Nanobody recognition of Lipoprotein

A glutamate stands on a loop of the target, Lipoprotein, with a second glutamate beside it, where all three complementarity-determining regions (CDRs) of the starting nanobody converge. All structures and binding outcomes here are computed, and none has been measured.

Target: MTPHRSRCALGFGVVAIALAACGTPSPDLFVVERTGAVPGAKLDLRVQDGGEVTCNGKSAGMMSSDQLITARELIRELSGGKVDRQNDQTSDSGPLDRDLVLPPGPRSILRFELRAEEGTIAFSDSSAKQPEGFFKVTRLVRDLAKSVCKLPR

Starting binder: QVQLVESGGGLVQAGGSLRLSCTASGRTSDIGYVAWFRQAPGKERDRVSAISWRNGDTWYHDSVKGRFTISRDNAKNTVYLQMNSLKPEDTAVYYCAARLKMYSGTSPLEYYWGQGTQVTVSS

Numbering runs sequentially along each chain, without an antibody scheme. The glutamate is target Glu117, which, like its neighbour Glu118, forms a salt bridge with binder Arg54. The binder's CDR3 lies along target Ser26 to Asp28 and Arg115, while CDR2 approaches the helix bearing target Arg76. Each mutant is compared with the parent sequence, the best design so far.

1. The N55F mutant is built from the starting sequence and is predicted to be the stronger binder. In CDR2, Asn55 only grazes target Arg76, whereas Phe55 rests against both Ile75 and Arg76, probably covering nonpolar surface on that helix. Binder Arg54 also gains hydrogen bonds to the backbone of target Asp28 and Leu29, although binder Trp59 and Arg99 each lose a hydrogen bond. The change is kept.

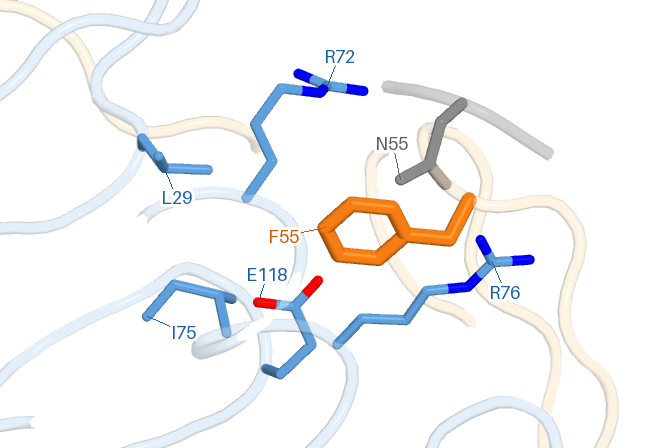
N55F near target Ile75 and Arg76, with the old side chain gray, the new one orange and target residues blue. The close-ups each come from a single predicted structure, whose polar contacts are dashed; the text goes by what most predictions agree on, which may be fewer bonds.

2. With Y33M and F55I, the binder is predicted to hold the target far less firmly. In CDR1, Met33 still meets target Glu118 but lacks the tyrosine's hydrogen bond to target Asp97. Binder Ile55 keeps contact with target Arg76 and loses Ile75, perhaps for want of the ring's reach. Neither change can be blamed alone, and both are dropped.

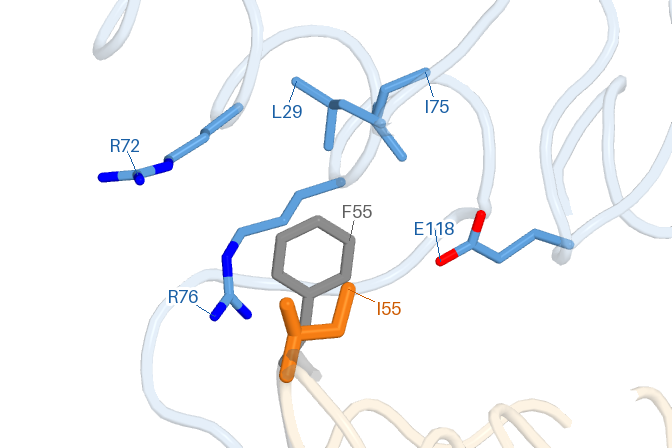
F55I near target Arg72, Ile75 and Arg76.

3. After Y33I and Y103R, the binder is expected to gain affinity over the parent sequence. Binder Ile33 gives up the bond to target Asp97, which therefore seems dispensable, and lies against Glu117 as well as Glu118. In CDR3, Arg103 stays against target Pro27 and trades the tyrosine's contact with Ser26 for a hydrogen bond to the Pro25 backbone. Either change could explain the gain, and both are carried forward.

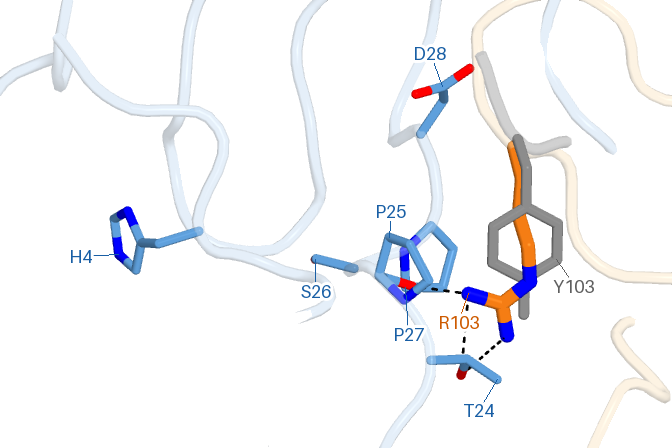
Y103R near target Pro25, Ser26 and Pro27.

4. The mutant combining S52T and T58S is predicted to be much the weaker binder. In CDR2, position 52 loses its faint contact with target Glu118, and position 58, which skimmed target Arg85 and Asp88 to Thr90, now brushes only Asp88. Such light contacts do not explain so large a loss. The parent sequence stands.

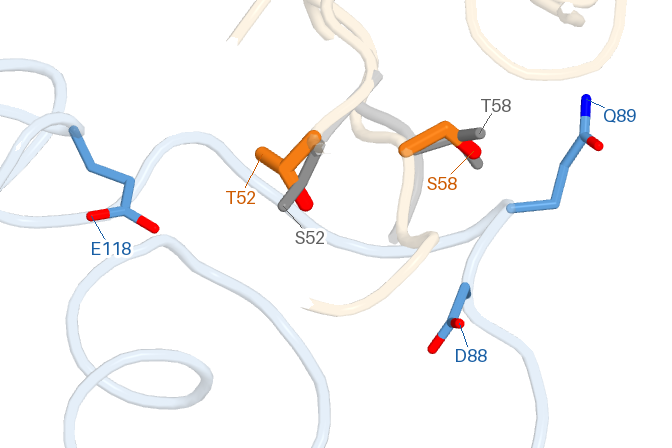
S52T and T58S with target Asp88, Gln89 and Glu118.

5. With S104G and T106D, the modelled binder holds the target about as firmly. In CDR3, Gly104 preserves the hydrogen bond to target Asp28, which comes from the binder's backbone and needs no side chain. Binder position 106 merely shifts a glancing contact from target Arg115 to Asp28. The pair is not adopted.

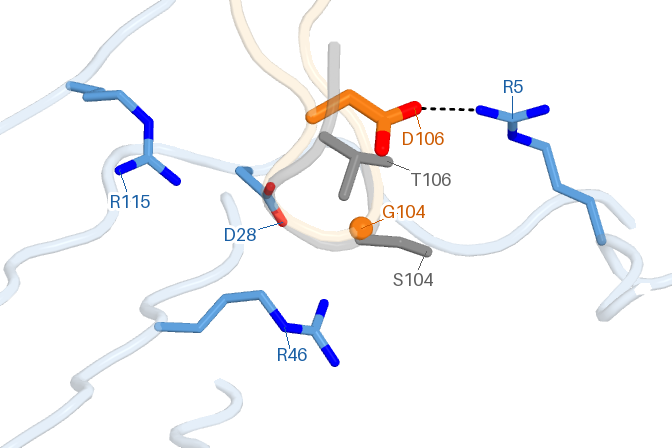
S104G and T106D with target Asp28 and Arg115.

6. After R54K and S107T, a large loss in affinity is predicted. Binder Arg54 pairs with target Asp49, Glu117 and Glu118 and bonds to the Asp28 and Leu29 backbone. Of these polar links, Lys54 keeps only the Glu118 salt bridge, and the binder shifts. In CDR3, either residue at 107 only grazes target Arg115. The likelier cause is that lysine cannot reproduce arginine's broad array of hydrogen-bond donors, though the changes are not separated. Both are discarded.

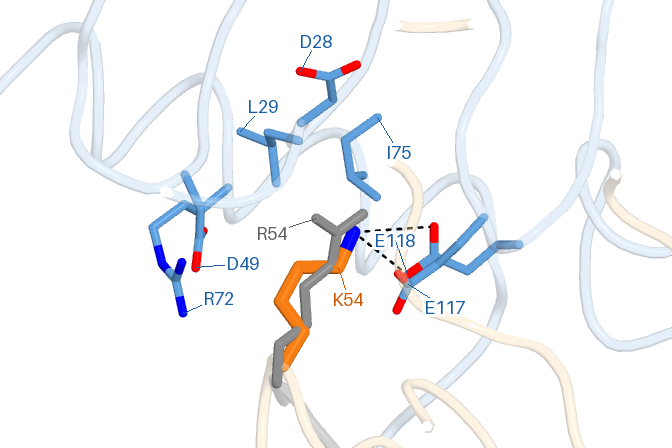
R54K among target Asp49, Glu117 and Glu118.

7. Built from the parent sequence, the R99T mutant is computed to bind far more weakly. In CDR3, Arg99 donates a hydrogen bond to the backbone of target Glu117, whereas Thr99 meets target Arg115 in a different binding arrangement. The arginine's long reach may help orient the binder, and it stays.

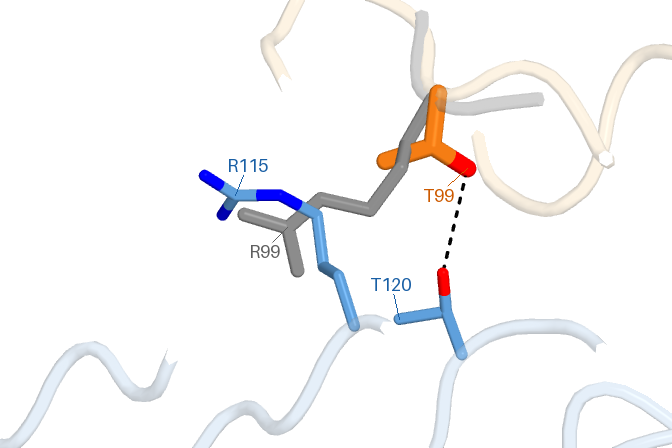
R99T with target Arg115 and Thr120, the old binder superimposed on the new pose.

8. With T106D and S107R, the predicted hold on the target is about the same. Binder Asp106 remains peripheral. Binder Arg107 forms a salt bridge with target Glu113 but also presses against the positive Arg115, which serine only brushed, so attraction and repulsion may cancel. Neither change is kept.

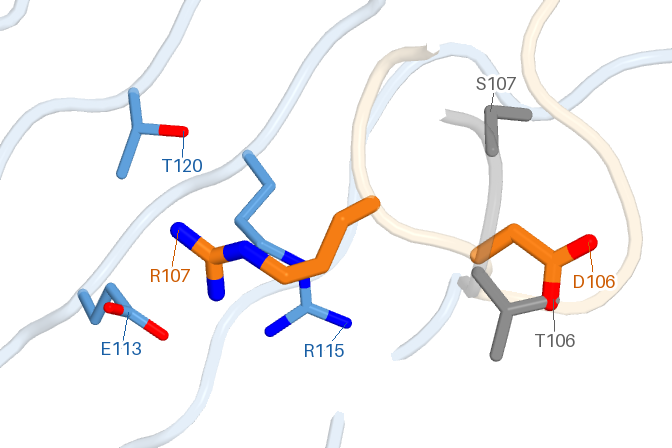
T106D and S107R with target Glu113 and Arg115, the old binder superimposed on the new pose.

9. After M102F and R103Y, the expected affinity falls steeply. In the parent's CDR3, Met102 nestles among target Asp28, Phe30, Val31, Arg115 and Ala116 and pairs its backbone with that of Asp28, while binder Arg103 bonds to target Pro25. The mutant cannot be placed reliably, so its contacts are unknown. Because earlier designs accommodate Tyr103, suspicion falls on the rigid ring replacing flexible methionine. Both changes are dropped.

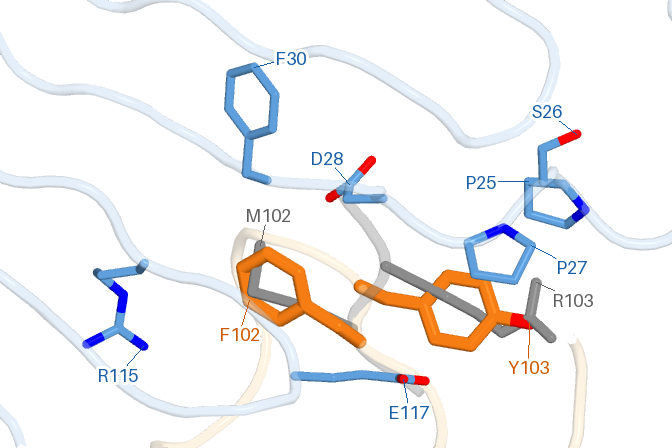
M102F and R103Y with target Pro27, Asp28, Phe30 and Arg115.

10. The mutant carrying I33L and R99V is predicted to be a far weaker binder. Both positions lose their contacts with the target's glutamate loop as the binder adopts a different placement, with Leu33 against target Thr120 and Val99 skimming target Arg115 and Thr120. The result echoes R99T, although I33L may contribute. The parent sequence is unchanged.

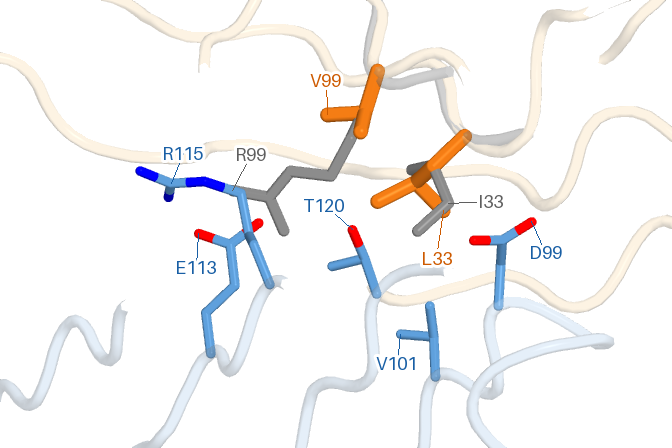
I33L and R99V with target Arg115 and Thr120, the old binder superimposed on the new pose.

11. With R54D, the binder is predicted to hold the target much less firmly. No dependable arrangement emerges for this mutant. The change puts a short, negative side chain where arginine paired with target Asp49, Glu117 and Glu118, so repulsion plausibly replaces attraction. Binder Arg54 is retained.

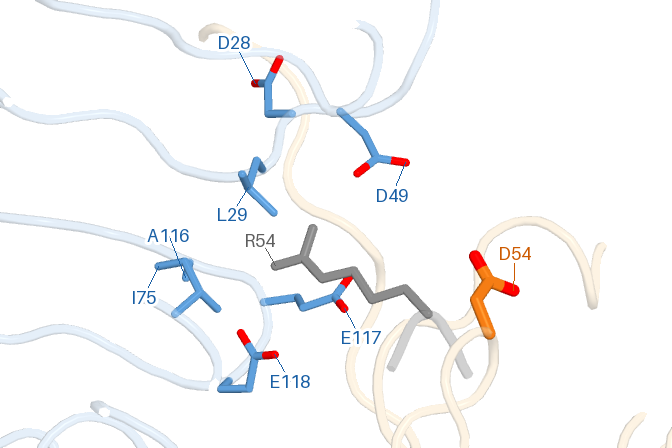
R54D with target Asp49, Glu117 and Glu118.

12. After W53L and S104G, the binder shows a computed gain in affinity. Neither tryptophan nor leucine at CDR2 position 53 makes lasting contact with the target, and binder Gly104 keeps the backbone bond to target Asp28. Binder Arg103 newly reaches target Thr24, but the contacts offer little further explanation. Both changes enter the parent sequence.

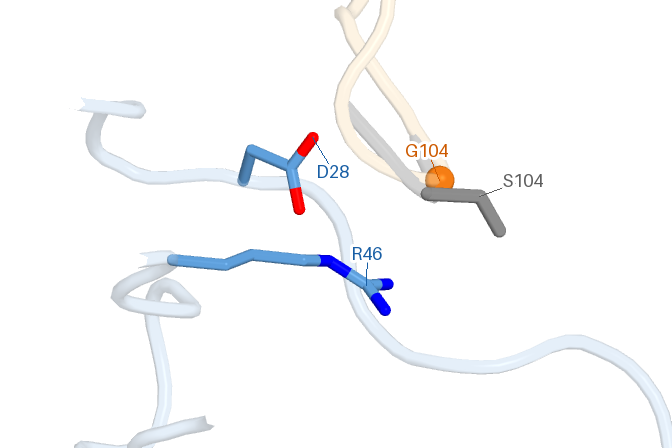
S104G with target Asp28 and Arg46.

13. The R54D mutant, now built from the new parent sequence, is predicted to be much the weaker binder. Asp54 loses the arginine's salt bridges and hydrogen bonds and sits near the like charge of target Glu117, which supports the case for repulsion. Binder Phe55 also leaves the helix for target Leu29 and Asp49. The change is rejected.

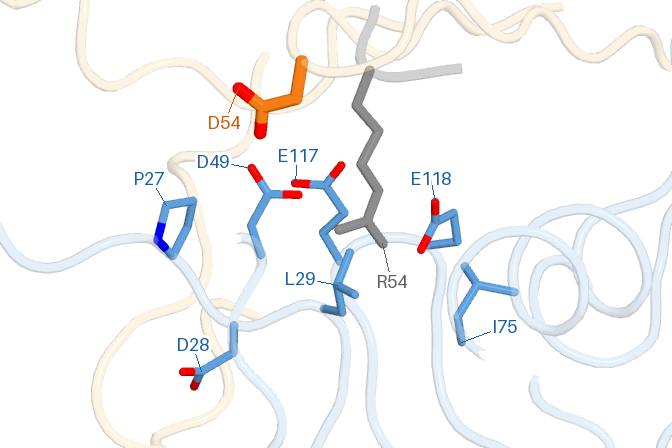
R54D with target Leu29, Asp49, Glu117 and Glu118.

14. With F55Y, the modelled binder holds the target far less firmly. Binder Phe55 lies against target Arg72, Ile75 and Arg76, but Tyr55 keeps only Arg76, and neighbouring binder Arg54 loses its hold on target Leu29. The added hydroxyl may be hard to accommodate on this surface, displacing the ring. Phenylalanine stays.

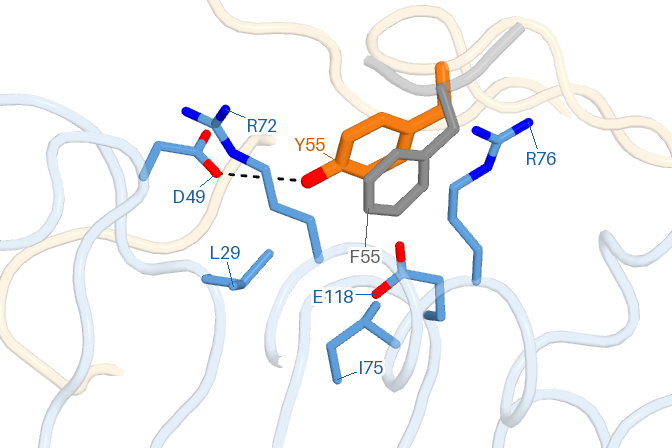
F55Y near target Arg72, Ile75 and Arg76.

15. After F55N and G104S, a large loss in affinity is expected. Binder Asn55 merely brushes target Arg76, and binder Arg54 loses its bonds to the target's Asp28 and Leu29 backbone, reversing gains seen in the first mutant. Binder Ser104 keeps its backbone bond to target Asp28, so the missing ring is the likelier cause. Neither reversion is kept.

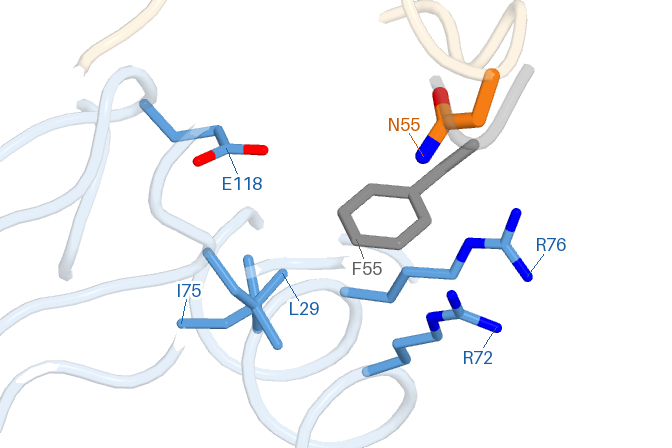
F55N with target Leu29, Ile75 and Arg76.

16. The T106I mutant is predicted to bind about as strongly as the parent sequence. Binder Thr106 grazes target Asp28, and Ile106 grazes both Asp28 and Arg115. Binder Ser107 gains a hydrogen bond to target Arg115 and binder Pro108 meets target Glu117, without evident benefit. Position 106 seems too peripheral to matter much, and the change is not adopted.

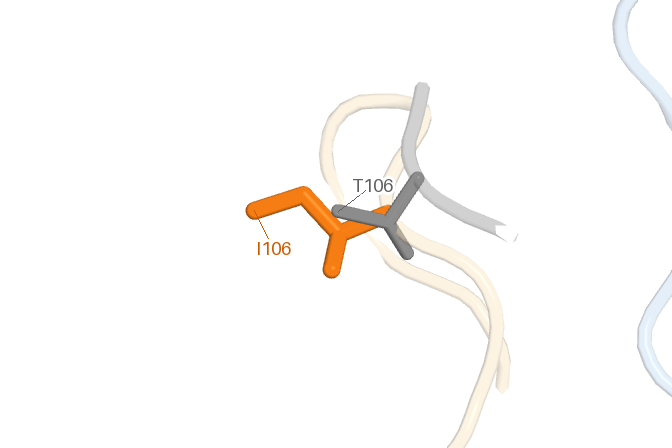
T106I, with no target residue near enough to be drawn.

The best design is mutant 12, which carries Y33I, W53L, N55F, Y103R and S104G. It is predicted to bind far better than the starting binder, and its interface is modelled with confidence.

Final binder: QVQLVESGGGLVQAGGSLRLSCTASGRTSDIGIVAWFRQAPGKERDRVSAISLRFGDTWYHDSVKGRFTISRDNAKNTVYLQMNSLKPEDTAVYYCAARLKMRGGTSPLEYYWGQGTQVTVSS

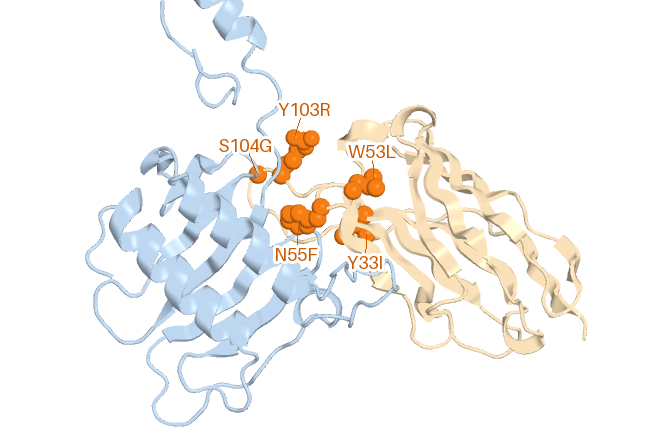
The final complex, with the target pale blue, the binder pale orange and the side chains that differ from the start as orange spheres.

For this target, the predictions favor an arginine at binder position 54, facing target Asp49, Glu117 and Glu118, next to a phenylalanine at 55 that covers the helix around target Ile75. In CDR3 they favor Arg99 reaching the target's Glu117 backbone and, less certainly, a flexible Met102, with the loop's main chain bonded to target Asp28. Binder Ile33, Leu53, Arg103 and Gly104 belong to favorable pairs whose individual contributions are unresolved, while position 106 tolerates varied chemistry. The predictions disfavor an acid, and probably even lysine, at binder position 54, tyrosine or a smaller side chain at 55, a short side chain at 99, and the paired changes S52T with T58S and M102F with R103Y.